Student: How can a small helical binder grip a surface that mixes nonpolar patches, exposed loop backbone and charges of both signs? The target is a histidine phosphatase family protein from Acidisoma, possibly one domain of it.

Target: MNKKISILHYSLVRHPAVSGGAGRCYGQLDLRLAAPKRDIPLLVSQLAPMRGAVIHTSPLHRCRLVAEALAADWGDAAQIDDRLIEMNFGTWEGLSWDDVPRHALDAWAADLHGFTPPQGESGNQLIARVSAFWAEIKAEGGRHVIITHGGPLKVLTALAEGQPVDLSRPPPSKGAVIHGTQSLSRD

Starting 69-residue minibinder: MTLLEKYKKELPALEKLYESYKEFLEELKRRDDDGDDEEEIEETKEILRYLRRRIKVYKINIKFLEKGF

This is the structural model for those sequences.
Amino acid sequence: MNKKISILHYSLVRHPAVSGGAGRCYGQLDLRLAAPKRDIPLLVSQLAPMRGAVIHTSPLHRCRLVAEALAADWGDAAQIDDRLIEMNFGTWEGLSWDDVPRHALDAWAADLHGFTPPQGESGNQLIARVSAFWAEIKAEGGRHVIITHGGPLKVLTALAEGQPVDLSRPPPSKGAVIHGTQSLSRD
Amino acid sequence: MTLLEKYKKELPALEKLYESYKEFLEELKRRDDDGDDEEEIEETKEILRYLRRRIKVYKINIKFLEKGF
Repeated sequence: MNKKISILHYSLVRHPAVSGGAGRCYGQLDLRLAAPKRDIPLLVSQLAPMRGAVIHTSPLHRCRLVAEALAADWGDAAQIDDRLIEMNFGTWEGLSWDDVPRHALDAWAADLHGFTPPQGESGNQLIARVSAFWAEIKAEGGRHVIITHGGPLKVLTALAEGQPVDLSRPPPSKGAVIHGTQSLSRD
Repeated sequence: MTLLEKYKKELPALEKLYESYKEFLEELKRRDDDGDDEEEIEETKEILRYLRRRIKVYKINIKFLEKGF
């Protein structure tokens, strides 16, 4: 067997809890972290073994603040990637979940991949943009830290495990760090 | 698509979602670290309560529509 192995080392991070989000659909609303002084140092500590990795972040403040703190600790810079932003829930953003029309919420729950909230994006559109991001970092290999949201993490965790994306699975919990590796064969 | 056909098509997806979050709740309870998971446990319970209610409504409506009520 020739030299066929290229290795991706990754850490997948879900931003910690936000202020003002309880009971609401917030999607791409730019909410602030609830306890950044407590939560960010914990994440930076958990990510210490990945020092020197390329840091990728969603453009939203709740992710960017974590990424910037990590980059500052490492003496480095974070890269913003729009493909890592949370699902666009369109006209649902800002609503209490109780205020989303019942028939629309049922339709979404029954077709997480295909349903599109008004003025938003479908699960399939989310999958497409996050998969494109993942394909690029796989091709690059090396060490990567990815700071993002629940929606993109449902996609990333499935891709990292070599599994079909299943949006009915809950995302990793807020503030979670998932480490792993992925090997590639080349011909 | 009739209303009956719509409910029958959608019910399995709601049931799958319920089972996924039920398993997640059990996982959260097993690894409860310093109560940091309490908010997420409560959120997950709310999702399960919603889904349980919707599934019950779907089953009742299917039964009603099949009988011609």

Tutor: It has to cover nonpolar surface while giving buried polar groups a partner. All structures and outcomes here come from computed interfaces, not measurements.

Student: Take L14→W with R54→K. Binder L14, in helix 1, touches target A109; R54, in helix 2, lies against target R102 and forms a salt bridge with target D106.

Tutor: The mutant ranks worse than the start. It has no reliable predicted placement, so contacts cannot say which mutation is responsible.

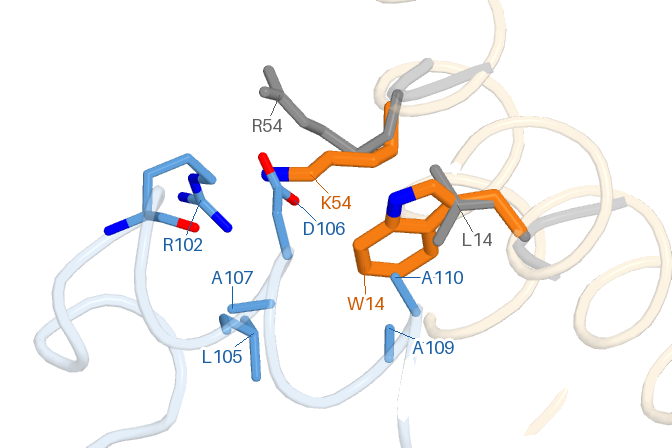
L14→W and R54→K overlaid on the earlier pose, with old side chains gray, new ones orange and target residues, including R102, D106 and A109, blue. In every panel, a dashed line is a polar contact in that particular model; some don't hold up in repeat predictions, and the text doesn't count them.

Student: What about E10→M with L17→E? In helix 1, E10 touches target A110, and L17 rests against target A109, L112 and S168.

Tutor: The predicted effect is negative, again with an uncertain pose. A carboxylate beside that largely nonpolar patch may be costly, though neither mutation is isolated.

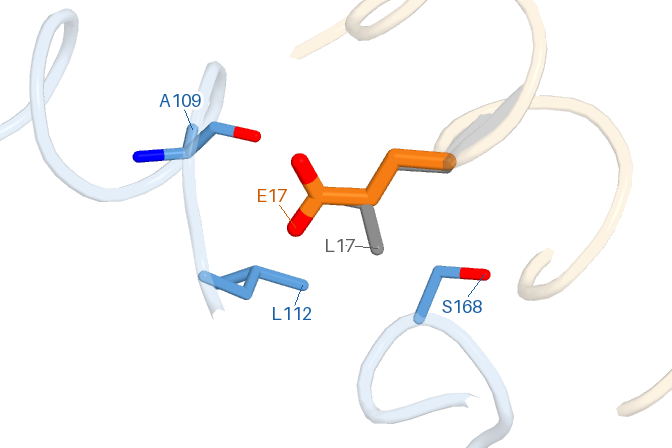
L17→E overlaid on the earlier pose near target A109, L112 and S168.

Student: And Y21→F alone? That helix 1 tyrosine lies on target P170.

Tutor: The calculation disfavors it and cannot place it convincingly. Only the hydroxyl is removed, so it seems to matter, although the starting contacts don't show why.

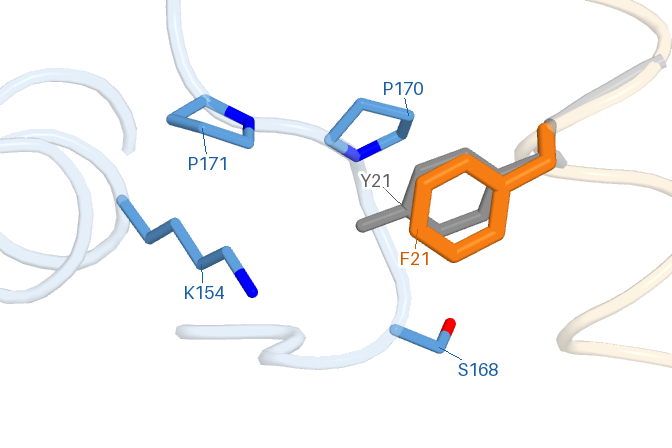
Y21→F overlaid on the earlier pose near target K154 and P170.

Student: What does E40→D do? E40, in helix 2, pairs with target R14 and touches target S173.

Tutor: It ranks far better and becomes the best design so far. D40 still touches target S173 and engages target K174 through both a salt bridge and a backbone hydrogen bond; binder E39 now meets that lysine too. The shorter side chain probably positions its carboxylate better for this loop.

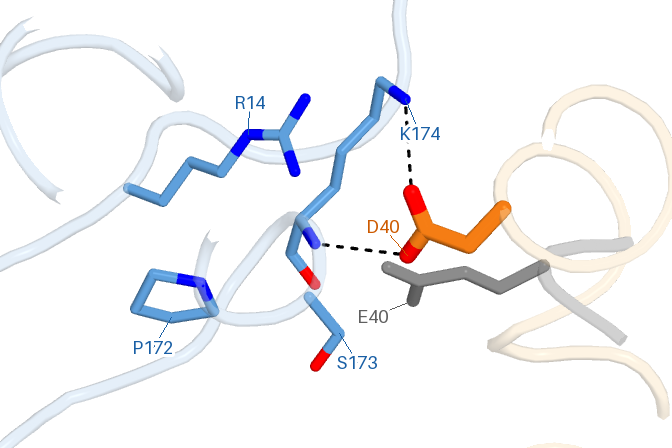
E40→D with target R14, S173 and K174.

Student: Building on that, S20→G with Y50→V? S20, in helix 1, touches target P170; Y50, in helix 2, contacts target L105 and hydrogen-bonds to target D106.

Tutor: By the model, this is far less likely to bind. V50 reaches target W97 and L105 but makes no hydrogen bonds, G20 only grazes the proline, and new contacts elsewhere don't compensate. The lost bonds and glycine's tendency to loosen helices could both contribute.

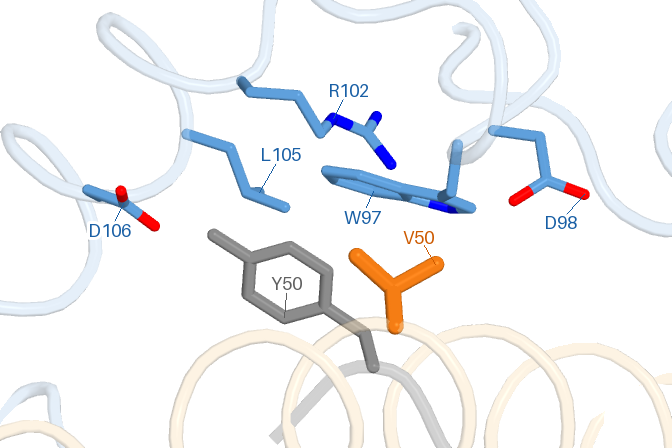
Y50→V with target W97, L105 and D106.

Student: How about Y21→F with Y58→H? Y21 lies on target P170, while Y58, in helix 2, just brushes target D106.

Tutor: That ranks worse. F21 keeps its contact and H58 settles against target D106, but binder E10 approaches that same acid, and binder L14 leaves target A109. The missing hydroxyl is again a suspect, alongside charge repulsion.

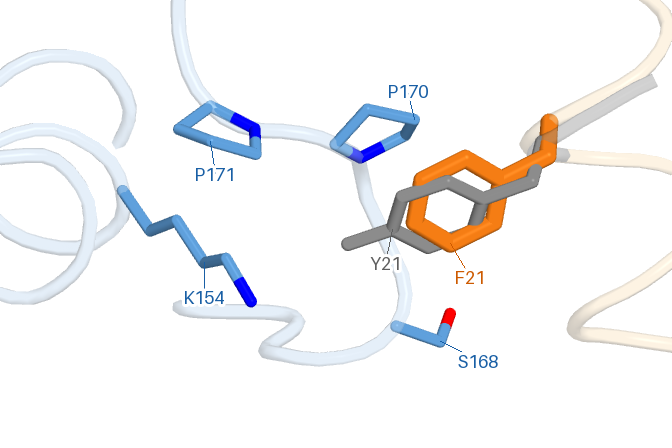
Y21→F with target K154 and P170.

Student: Consider F24→Y, E39→Q and E46→M. F24, in helix 1, sits on target P170. In helix 2, E39 pairs with target K174, and E46 has no lasting partner.

Tutor: The predicted effect is positive, and all three carry forward. Y24 keeps the proline contact and hydrogen-bonds to the backbone of target P171 and S173. Q39 touches target A17 and K174 and bonds to the backbone of target V18, while M46 meets target G23. Satisfying loop backbone plausibly helps, but the credit can't be divided.

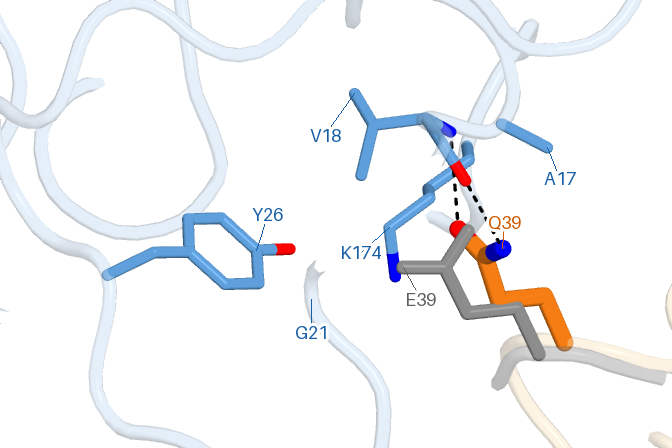
E39→Q with target A17, V18 and K174.

Student: Then S20→Y with Q39→E? S20 skims target S168 and P170; Q39 has the contacts you just described.

Tutor: This mutant is disfavored by the calculation. Y20 hydrogen-bonds to target D166 and R169, but E39 retains only target K174, and binder D40 loses a salt bridge it had with target R14. Glutamate lacks the amide's hydrogen-bond donor, which may explain the lost backbone bond.

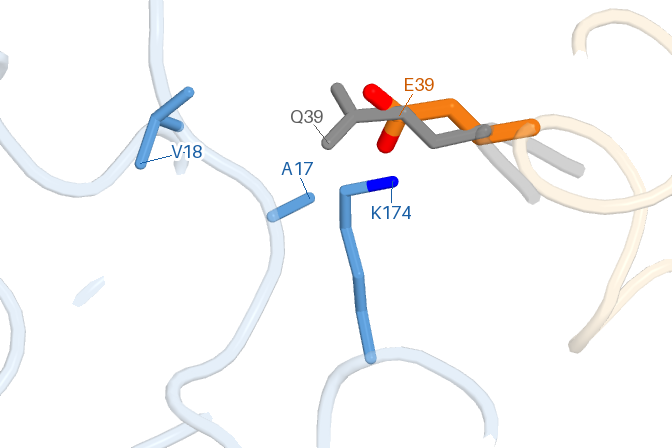
Q39→E with target A17, V18 and K174.

Student: What of E10→D, Y21→K and Y58→E? The old residues touch target A110, P170 and, faintly, D106, respectively.

Tutor: It ranks far worse. D10 keeps its contact, but K21 and E58 find no steady partner, the binder shifts, and its Y24 loses both backbone bonds. Removing the ring from the proline may unseat the interface, though the other mutations could contribute.

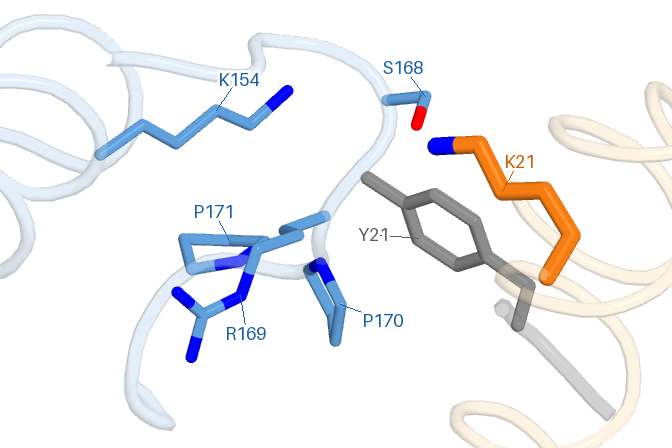
Y21→K with target K154, R169 and P170.

Student: And L17→F alone, where leucine touches target A109, L112 and S168?

Tutor: The ranking is essentially unchanged, so it isn't kept. F17 adds target W108, binder Y21 hydrogen-bonds to target K154, and binder Y50 to the backbone of target L105. However, binder Y24 loses its bond to target P171, perhaps cancelling the gains.

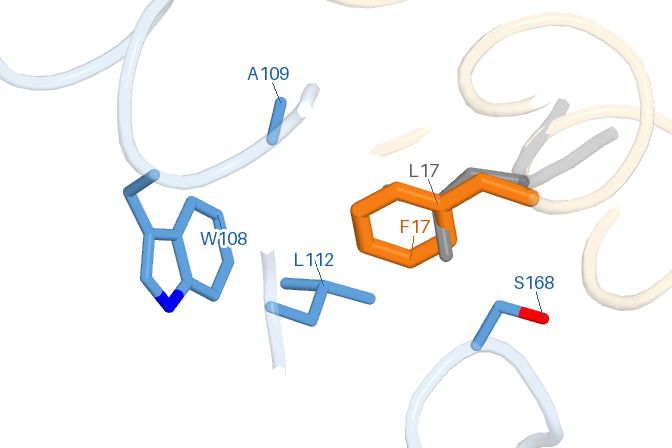
L17→F with target W108, A109, L112 and S168.

Student: Suppose we combine A13→P, Y24→F and R54→Q. A13 touches target A110, Y24 bonds to the target's loop backbone, and R54 pairs with target D106 beside the like-charged target R102.

Tutor: The predicted effect is strongly negative. P13 keeps its contact and Q54 hydrogen-bonds to target R102 and D106, but F24 cannot make the backbone bonds. That loss, and proline distorting helix 1, are both plausible causes.

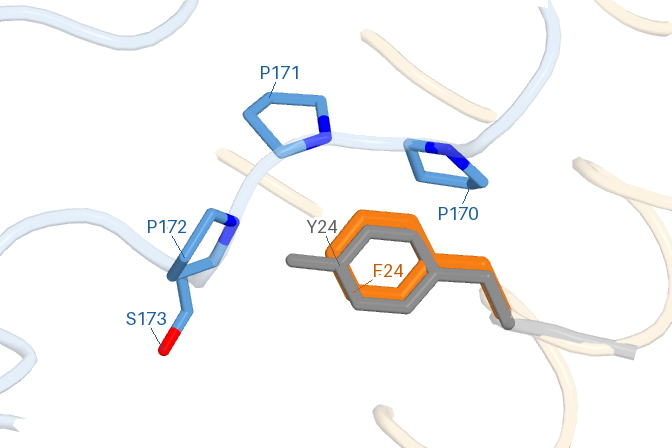
Y24→F with target P170, P171 and S173.

Student: What about L17→F with R54→L? L17 rests on target A109, L112 and S168, and R54 on target R102 and D106.

Tutor: The calculation favors this pair, making it the best design so far. F17 keeps leucine's partners, L54 lies against target D106, and the hydrogen bonds rearrange as with L17→F alone. Since that mutation was neutral, R54→L appears to make the difference, perhaps jointly with it. Relieving repulsion from target R102 may outweigh losing the salt bridge.

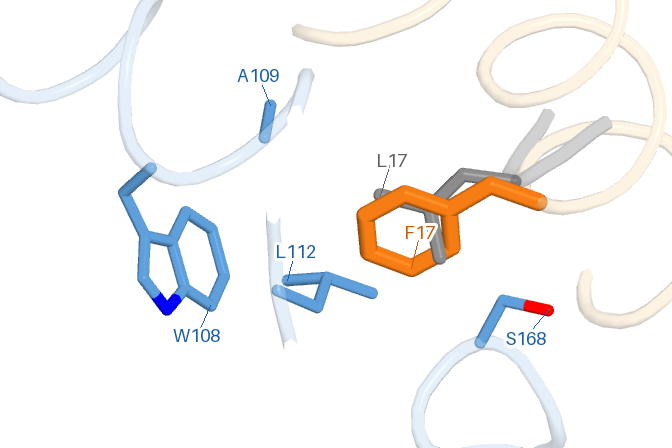
L17→F with target A109, L112 and S168.

Student: From there, L14→A? L14 now covers target A109 and A110.

Tutor: Binding is less likely, by the model. A14 makes no steady contact, presumably because a methyl group is too short to reach those small nonpolar side chains.

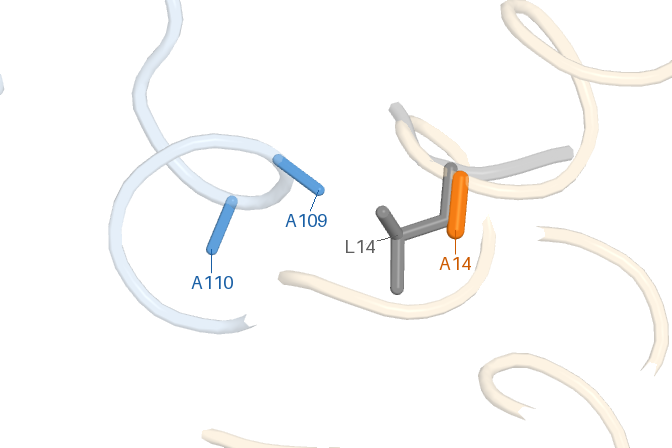
L14→A with target A109 and A110.

Student: And Y24→F with L54→R? Y24 touches target P170 and bonds to the backbone of target S173; L54 touches target D106.

Tutor: The mutant ranks worse. F24 touches both partners without the hydrogen bond, and R54 regains its salt bridge along with its closeness to target R102. Either reversal could be responsible.

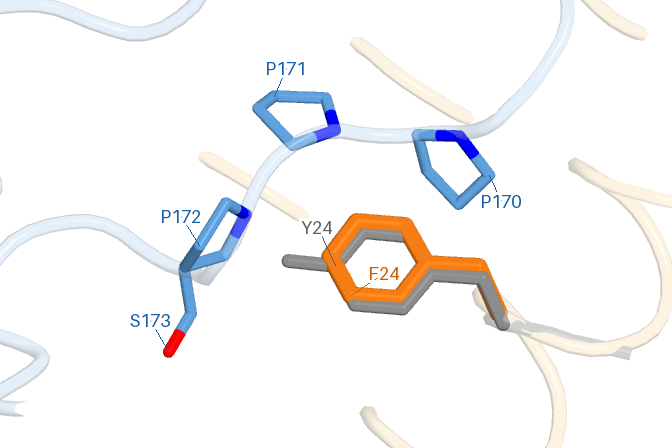
Y24→F with target P170 and S173.

Student: How does F17→V with R31→Y fare? F17 contacts target A109, L112 and S168; R31, in helix 1, hydrogen-bonds to target S173.

Tutor: It is strongly disfavored by the calculation. V17 reaches only target S168, Y31 has no stable partner, and binder Y21 and Y24 lose their hydrogen bonds. Helix 1 seems to lose support at two places at once.

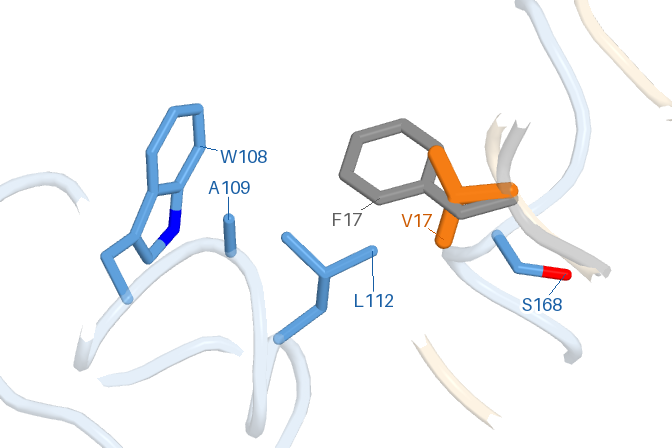
F17→V with target A109, L112 and S168.

Student: Take L14→F, R31→K and L54→I. L14 covers target A109 and A110, R31 bonds to target S173, and L54 touches target D106.

Tutor: The predicted effect is negative. F14 and I54 keep those contacts, but K31 hardly reaches target S173, and binder Y24 also loses its bond there. That hints at the shorter lysine without isolating it.

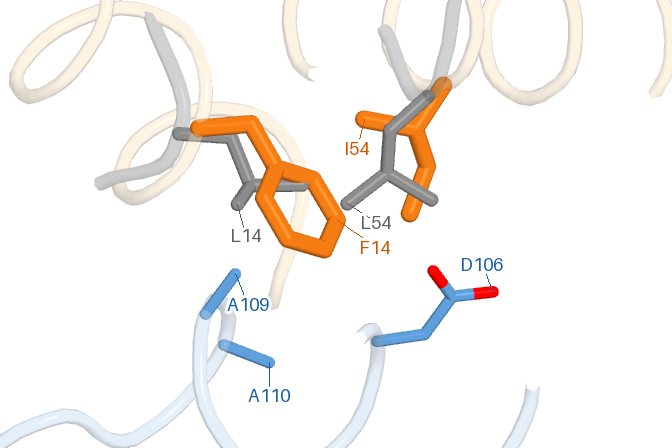
L14→F and L54→I with target D106, A109 and A110.

Student: What about K9→A, at a helix 1 position without steady target contact?

Tutor: The predicted effect is neutral, and it isn't kept. A9 has no partner either, so this position probably contributes little to the interface.

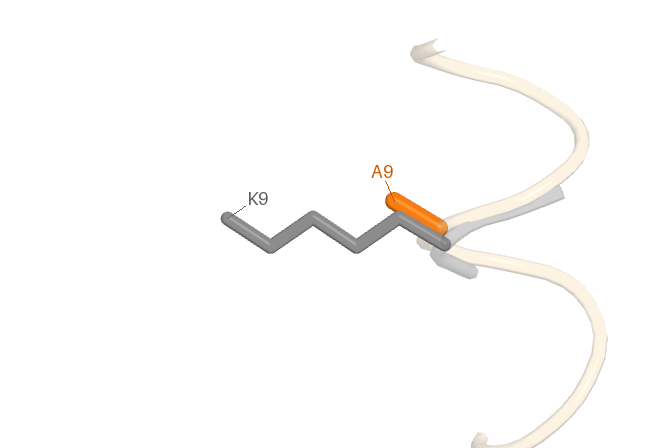
K9→A, with no target residue close enough to draw.

Student: And K8→Q with S20→Y? K8, in helix 1, has no lasting contact; S20 grazes target S168, R169 and P170.

Tutor: It ranks about the same and isn't carried forward. Q8 stays unengaged. Y20 lies against target S168 and R169 and bonds to target D166, but binder Y21 loses its bond to target K154, possibly an even trade. This suggests Q39→E was the liability when paired with S20→Y earlier.

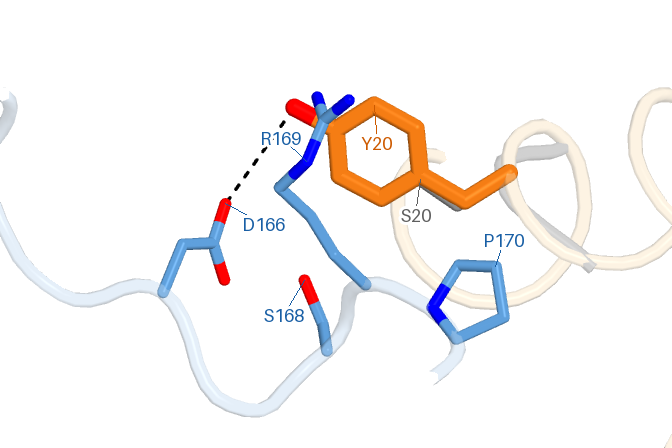
S20→Y with target D166, S168 and R169.

Student: Which design is best overall?

Tutor: The one carrying L17→F, F24→Y, E39→Q, E40→D, E46→M and R54→L. It ranks far better than the start, with a confidently predicted interface.

Final design: MTLLEKYKKELPALEKFYESYKEYLEELKRRDDDGDDEQDIEETKMILRYLRRLIKVYKINIKFLEKGF

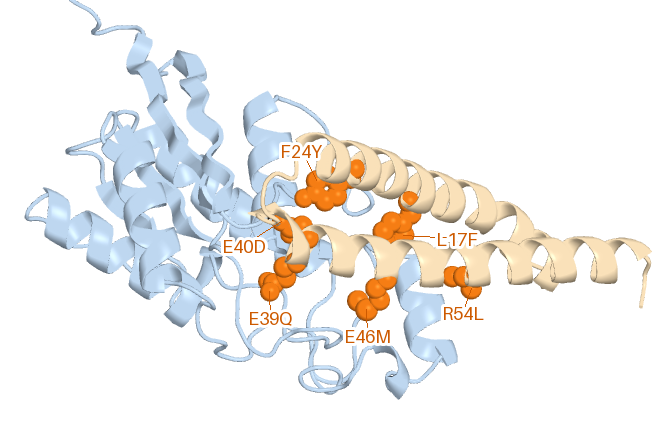
The final complex, with the target pale blue, the binder pale orange and side chains differing from the start as orange spheres.

Student: So what does this target want from a binder?

Tutor: Along helix 1, the predictions favor sizeable nonpolar residues at 14 and 17, covering target A109, A110 and L112. They favor tyrosines at 21 and 24, whose rings lie on target P170 while their hydroxyls reach target K154 and the backbone of target S173. Binder R31 also bonds to that serine.

On helix 2, the clearest preference is aspartate at 40, near target R14 and K174, with binder E43 also pairing with the lysine. Evidence from combined mutations supports glutamine at 39 for the target's loop backbone, methionine at 46 against target G23 and W97, tyrosine at 50 against target L105 and D106, and leucine at 54.

The predictions argue against shrinking the nonpolar anchors or stripping those tyrosine hydroxyls. More tentatively, they disfavor an acid at binder position 17 or 39, a positive charge at 54 beside target R102, and proline or glycine within helix 1.